Fitting a nanobody to a helical patch of a dehydratase

A protein surface that mixes oily and charged side chains poses a chemical problem: a binder has to cover the oily ones without stranding the charges away from water. Here that surface is a largely helical site on 4a-hydroxytetrahydrobiopterin dehydratase from a Deltaproteobacteria bacterium, and the binder is a 124-residue nanobody. Every structure and binding effect described here is computed, not measured.

Target sequence: MQKTSDIDAMTTLTVSRDGLTREELAHELQLLGKRWSVVSGELRLELLGTMAKTGMVAAFAGALAEEINHHPRILLEYAGLRLMVHTQDATTVTVMDLVYAARLEQWLRSNTWPEKR

Starting nanobody: QVQLVESGGGLVQAGGSLKVSCAASGRTLSTYAMAWFRQAPGKEREFVSGINSGGSTYYADSVKGRFTISRDNTKNTVSLQMDSLKPEDTAVYYCAAFLSRRIRISDPLLALYWGQGTQVTVSS

Modelled complex:
């Protein structure tokens, strides 16, 4: 048998890049809430607010990206923040995209971020 | 949103027993695979036990035969009965939820939701 760590690493990467089924995505997107959507195979977060408040979100989003080694694109603009997470070479939302979004949403709710719109 | 809250931690003498429980709010746990992890000071979070949505159970070698995981979908809880406790079992115990499919529930990077943890201390 090959070294366990090599096999585990490949298995973990493959599973984390697996696409969600339609049922899984619909269900988990509903739990993420209204500020999340799927656009062109990406999970997208929209927040309206002052740059001071959305800047704090961007800082946490960066720390989370480093913690789980999965990185979004973040646009921080005058009126708000837009965050897009996807998996390179994937055509659908993946398990790891969802893990990132779920962790970020849990943090947002713990910090009492009001939903706008 | 799924919120997970652990309870039942405490101080127990070596050889004793303790039961920790994880309750969920916001959504039923019946569609998730569930797992317990633990983390001692200065160590990485490690897999302890898991149970899939169909009821199949999994255990780390270090706890097999001493710990029993169960789920109660009507109470929306997952529990870990810990018998023959050793000082080495001292840790913060965390509940985690995973998608109910072919997911390696021993990999903490794949957990969707985590609880805040409950301290278990086993004195010699």
């Amino acid at each position: 048998m090959q070294k366990t760590s090599d096999i585990d690493a490949m298995t973990t990467l493959t599973v984390s890049r697996d696409g969600l089924t339609r049922e899984e995505l619909a269900h988990e997107l509903q739990l993420l809430g209204k500020r999340w959507s799927v656009v062109s195979g990406e999970l997208r977060l929209e927040l309206l607010g002052t740059m001071a408040k959305t800047g704090m979100v961007a800082a946490f989003a960066g720390a989370l990206a480093e913690e789980i080694n999965h990185h979004p694109r973040i646009l921080l603009e005058y009126a708000g923040l837009r965050l897009m997470v996807h998996t390179q070479d994937a055509t659908t939302v993946t398990v790891m995209d969802l893990v990132y979004a779920a962790r970020l949403e849990q943090w947002l709710r713990s910090n009492t971020w009001p939903e706008k719109r | 949103q799924v919120q997970l809250v652990e309870s039942g931690g405490g101080l127990v003498q070596a050889g004793g027993s303790l039961k920790v429980s994880c309750a969920a709010s916001g959504r039923t746990l019946s569609t998730y695979a569930m797992a317990w992890f633990r983390q001692a000071p200065g160590k990485e979070r490690e897999f302890v036990s898991g149970i899939n949505s169909g009821g199949s159970t999994y255990y780390a070698d270090s706890v097999k035969g001493r710990f029993t995981i169960s789920r109660d979908n009507t109470k929306n809880t997952v529990s870990l009965q810990m018998d023959s406790l050793k000082p080495e079992d001292t840790a913060v115990y965390y509940c985690a939820a995973f998608l109910s499919r072919r997911i390696r529930i021993s990999d903490p990077l794949l957990a969707l939701y985590w609880g805040q943890g409950t301290q278990v201390t086993v004195s010699s």

Numbering runs sequentially along each chain, without an antibody scheme. Positions 27 and 32 of the nanobody lie in its CDR1 loop, and the other substituted positions lie in CDR3. Each candidate is made from the running best and compared with it.

What does D107→G do, given that this aspartate has no steady contact with the target? Prediction: the candidate is expected to be a weaker binder. It cannot be placed on the target with confidence. Lost contacts do not explain this, though glycine may make the loop too flexible.

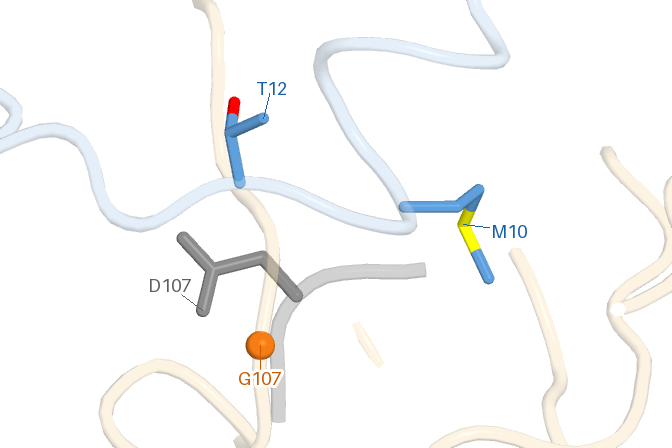
D107→G near target M10 and T12, with the old side chain gray, the new one orange and target residues blue. Here and below, any dashes link polar atoms that lie close in one sampled model; only those that persist from model to model count as bonds in the text.

How about L110→S, replacing a leucine that rests against target S16? Prediction: this too is expected to be a weaker binder. Again no reliable binding arrangement emerges. A small polar serine probably covers too little of the nonpolar surface nearby.

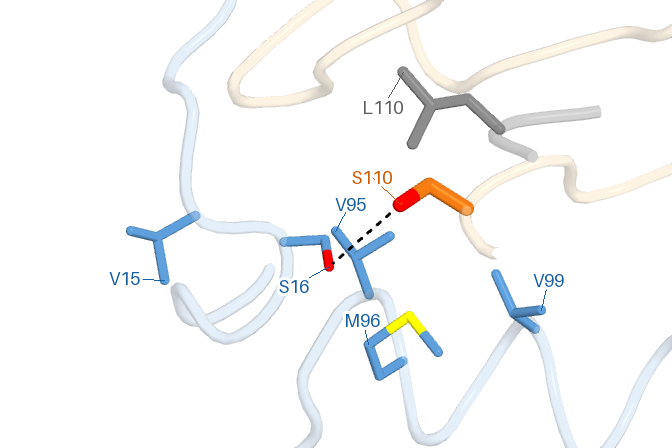
L110→S with target V15, S16, V95, M96 and V99.

What comes of R104→P + L109→I? The arginine only grazes target D8, T11 and T12, and the leucine brushes target E67, I68, M96 and V99. Prediction: the pair is expected to make a stronger binder, and becomes the running best. The nanobody shifts, setting P104 and L110 against target T12 and I109 against target I68. Proline may steady the loop, but this candidate alone cannot apportion the credit.

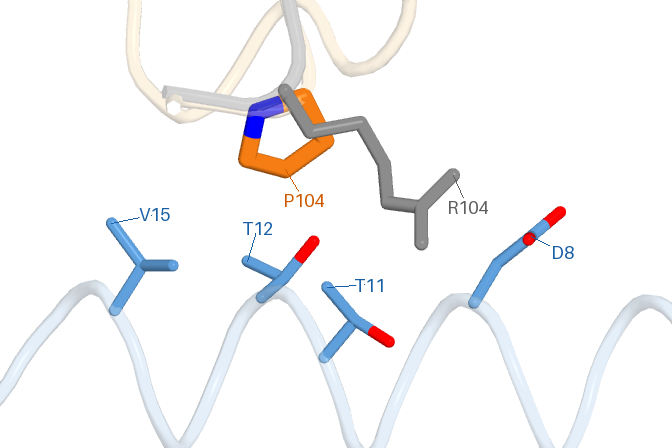
R104→P with target D8, T11, T12 and V15.

Next is L110→F + L112→A: what happens when the leucines touching target T12 and target L98, V99 and A102, respectively, change size? Prediction: a weaker binder is expected. F110 reaches target V15 and M96, while A112 keeps only V99. The nanobody moves and I103 meets target V95, but R101 loses its salt bridge to target D18 and D107 its hydrogen bond to target T12. Uncovering nonpolar surface is a plausible cost.

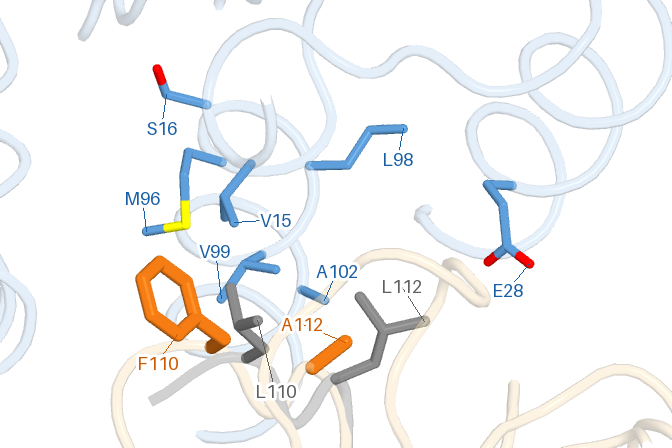
L110→F + L112→A with target V15, M96, L98, V99 and A102.

What of R27→L? This arginine hydrogen-bonds to target H27, lies against it and target L31, and forms a salt bridge with target E28. Prediction: the candidate is expected to be a stronger binder and takes over as the running best. L27 makes no lasting target contact. The nanobody's V2 settles against target L31, and its Q1 gives up a backbone hydrogen bond there. The contacts do not readily explain the gain.

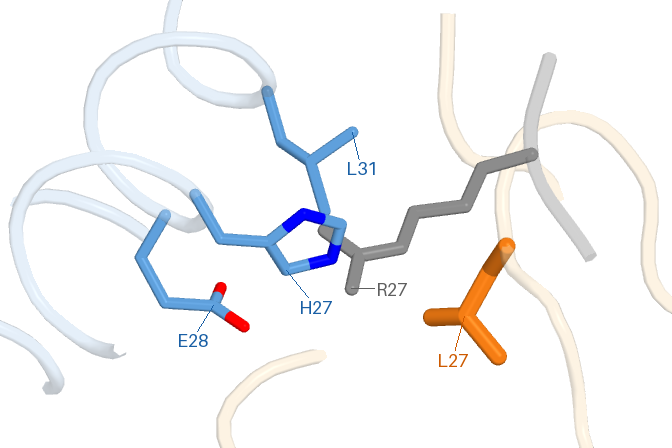
R27→L with target H27, E28 and L31.

Where does Y32→F + D107→R lead? The tyrosine hydrogen-bonds to target H27 and E28, and the aspartate to target T12. Prediction: it is expected to be a weaker binder. F32 lies against target H27, E28 and L31, and R107 pairs with target D8. These contacts apparently do not repay the lost hydrogen bonds, though either substitution could be responsible.

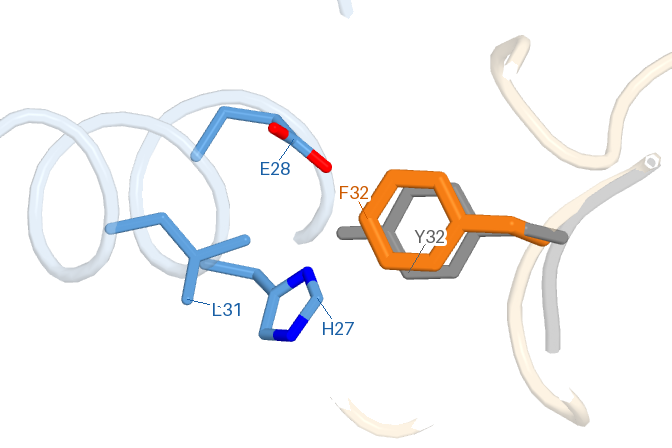
Y32→F with target H27, E28 and L31.

How does L99→F + L110→D fare, when L99 sits against target E28, V95 and L98, and L110 against target T12? Prediction: a much weaker binder is expected. F99 adds target L20 and E24, while D110 scarcely reaches target M96 and V99. The nanobody shifts, breaking the links from R101 to target D18 and from D107 to target T12. A carboxylate beside nonpolar residues is probably costly, although phenylalanine may share the blame.

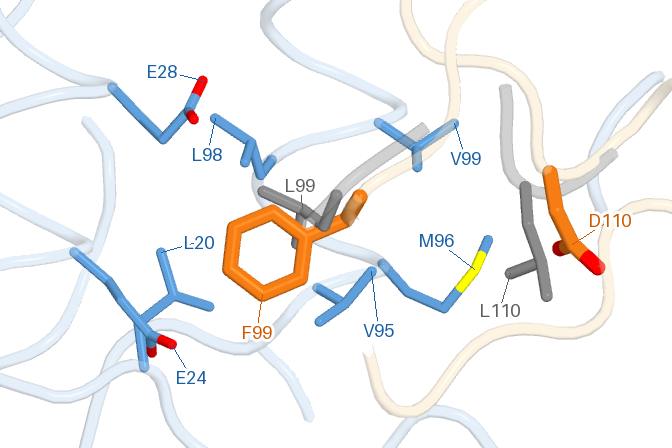
L99→F + L110→D with target L20, E24, E28, V95, M96, L98 and V99.

What if Y32→R replaces the tyrosine that hydrogen-bonds to target H27 and E28? Prediction: this is expected to be a stronger binder, and it is the new running best. R32 forms a salt bridge with target E28. That glutamate lost a positive partner with R27→L, and arginine may serve it better from this position.

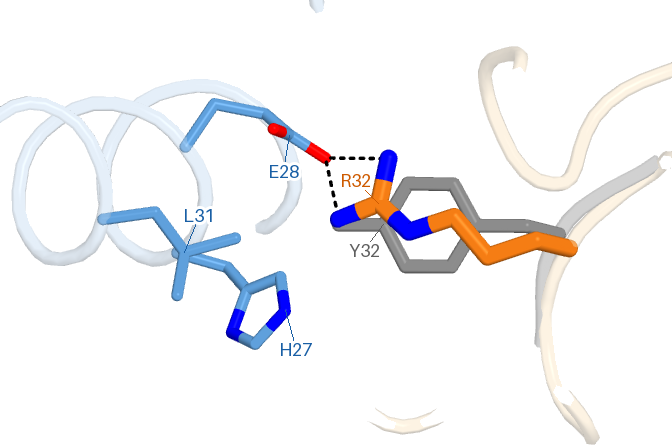
Y32→R with target H27, E28 and L31.

What follows from P104→Y, where the proline now touches target V15? Prediction: the result is expected to be a weaker binder. The tyrosine finds no steady contact, although L110 gains target S16. The compact proline probably supplies both a close fit and a useful backbone restraint.

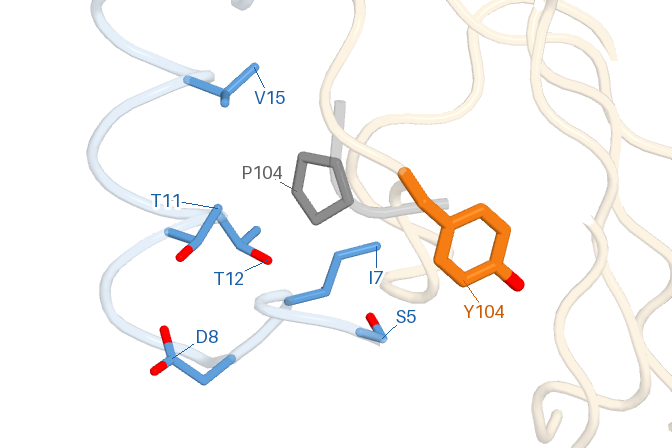
P104→Y with target D8, T11, T12 and V15.

And L110→V + Y113→K? The leucine covers target T12 and V15, and the tyrosine meets target A102. Prediction: together they are expected to make a much weaker binder. V110 keeps only T12, and K113 turns to target Q106. D107 no longer nestles against target T12, nor the nanobody's W114 against target R103. Both substitutions give up nonpolar contact, so either may contribute.

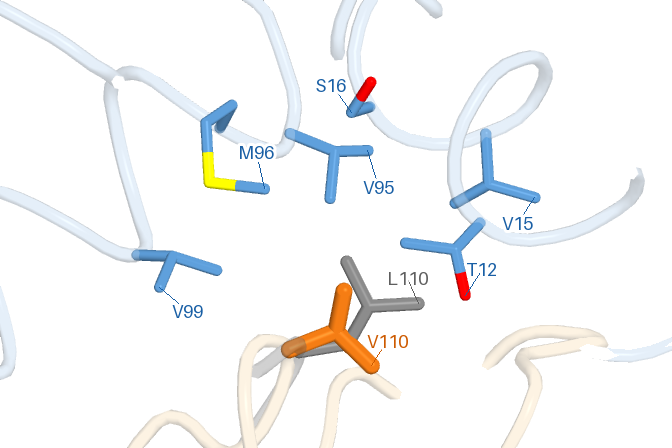
L110→V with target T12, V15, S16, V95, M96 and V99.

What does the reversion I109→L do to a position touching target I68? Prediction: it is expected to be an equally good binder, so isoleucine stays. L109 reaches target T12, I68 and M96, and L110 gains target S16. Since the two isomers look interchangeable, R104→P probably supplied the earlier pair's gain.

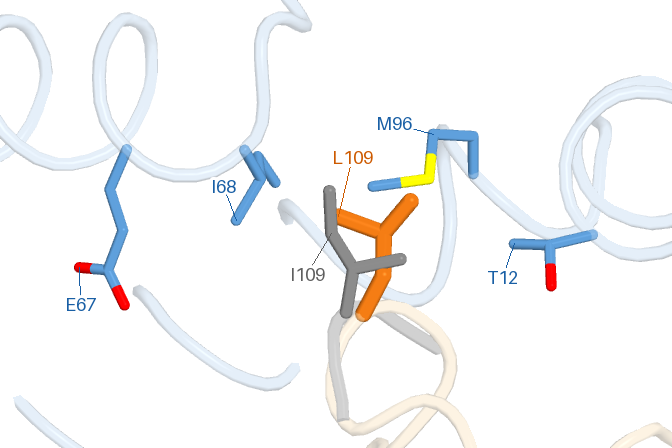
I109→L with target T12, E67, I68 and M96.

How does I103→T + A111→V play out? The isoleucine leans on target V15, while the alanine only skims target V99 and R103. Prediction: this candidate is expected to be a much weaker binder. V111 makes a backbone hydrogen bond to target R103, but T103 hardly reaches target V15 and D107 loses its close fit with target T12. Losing the nonpolar contact with V15 is a likely cause, though it is not isolated here.

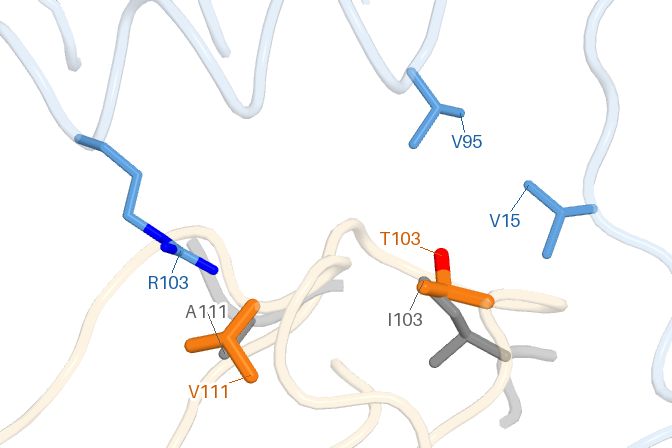
I103→T + A111→V with target V15, V95 and R103.

What about I103→E alone, at that same contact with target V15? Prediction: again a much weaker binder is expected. The glutamate makes only glancing contact with V15, R101 loses target D18, and D107 lets go of target T12. Both polar replacements suggest that position 103 needs a hydrophobic side chain, which may also hold its neighbours in place.

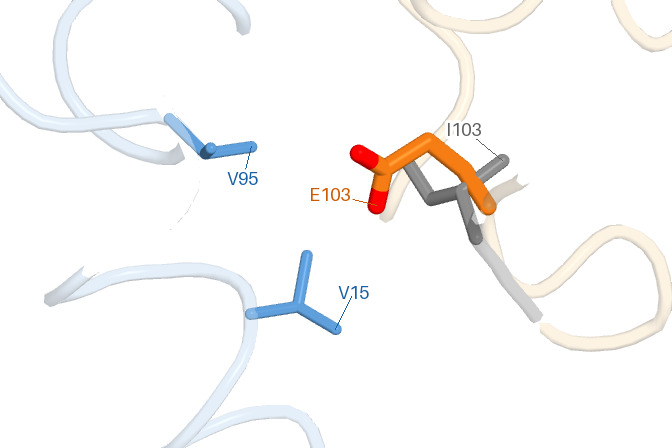
I103→E with target V15 and V95.

What is the effect of D107→S + I109→R, on an aspartate hydrogen-bonded to target T12 and an isoleucine touching target I68? Prediction: a comparable binder is expected, and the running best stands. S107 touches T12 without the hydrogen bond, R109 lies along I68 and hydrogen-bonds to its backbone, and L110 gains target S16. Both positions may be tolerant, or a gain may offset a loss.

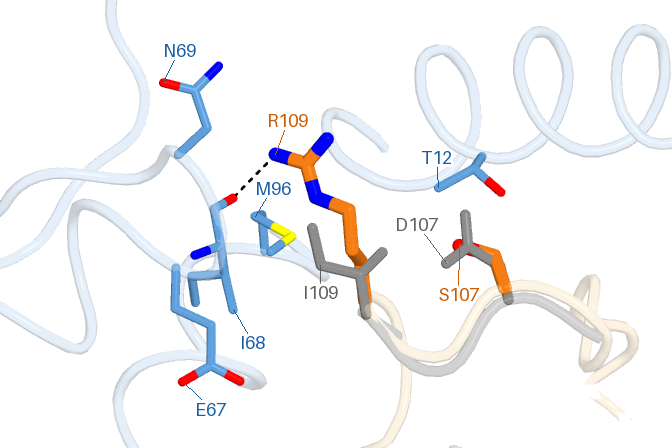
D107→S + I109→R with target T12, E67, I68 and M96.

What happens with L99→F + L110→Y? L99 contacts target E28, V95 and L98, and L110 contacts target T12 and V15. Prediction: the combination is expected to be a weaker binder. F99 again adds target L20 and E24, Y110 meets target V15 and M96, and the nanobody's Y58 finds target M10. However, R101 loses target D18, I103 loses target V15, and D107 loses its hydrogen bond to target T12. The added bulk may push CDR3 out of place.

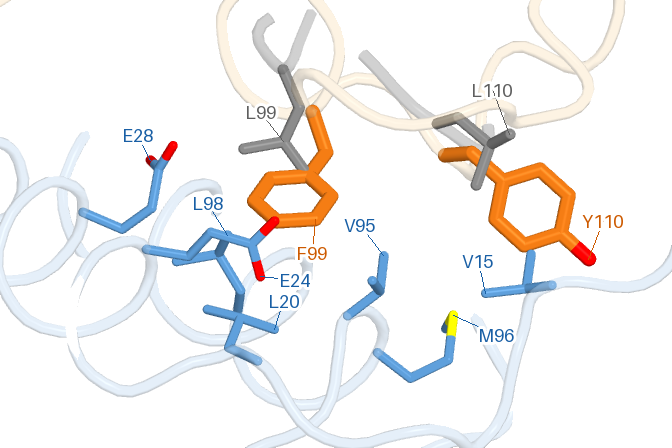
L99→F + L110→Y with target V15, L20, E24, E28, V95, M96 and L98.

How does L110→F behave alone, replacing the leucine on target T12 and V15? Prediction: it is expected to be neither a stronger nor a weaker binder, so leucine stays. F110 keeps both contacts and adds target S16, V95 and M96, while D107 loses its close fit with target T12. This tolerance points to L112→A as the earlier pair's liability, although the surrounding sequence has since changed.

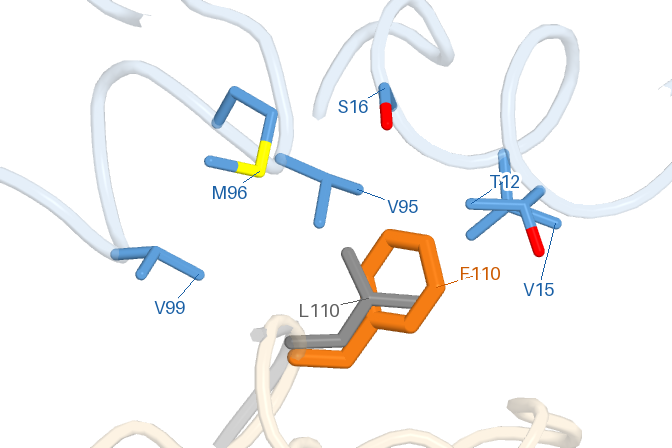
L110→F with target T12, V15, S16, V95, M96 and V99.

The best design overall carries R27→L + Y32→R + R104→P + L109→I. Its interface is modelled with confidence, and it is expected to be a much stronger binder than the starting nanobody.

Final nanobody: QVQLVESGGGLVQAGGSLKVSCAASGLTLSTRAMAWFRQAPGKEREFVSGINSGGSTYYADSVKGRFTISRDNTKNTVSLQMDSLKPEDTAVYYCAAFLSRRIPISDPILALYWGQGTQVTVSS

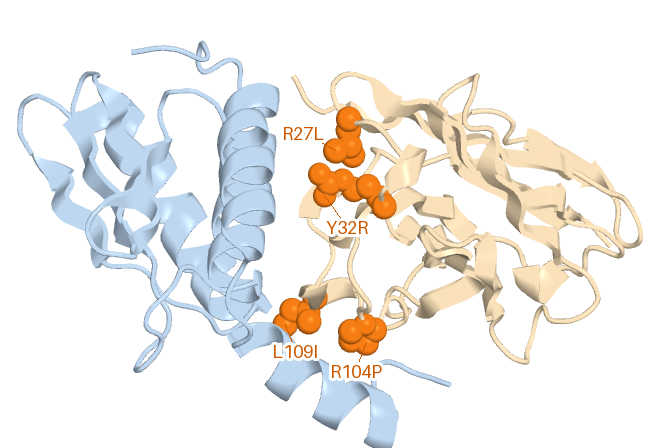
The final complex, with the target pale blue, the nanobody pale orange and side chains that differ from the start as orange spheres.

For this target, the predictions favor a hydrophobic CDR3 core: I103 and P104 on target V15, leucine or phenylalanine at 110 over target T12 and V15, L99 on target V95 and L98, and L112 on target L98, V99 and A102. Nanobody position 109, beside target I68, appears more forgiving. The nanobody's V2, Y113 and W114 extend the interface to target L31, A102, and R103 and Q106, respectively.

Around that core, the predictions favor R32 facing target E28, leucine over arginine at nanobody position 27, and keeping R101 paired with target D18 and E24 and D107 beside target T12. They disfavor polar residues at nanobody positions 103 and 110, glycine at 107, tyrosine at 104 and, less certainly, alanine at 112 or phenylalanine at 99. Extra contacts alone bring no predicted benefit, especially when they displace the ones already there.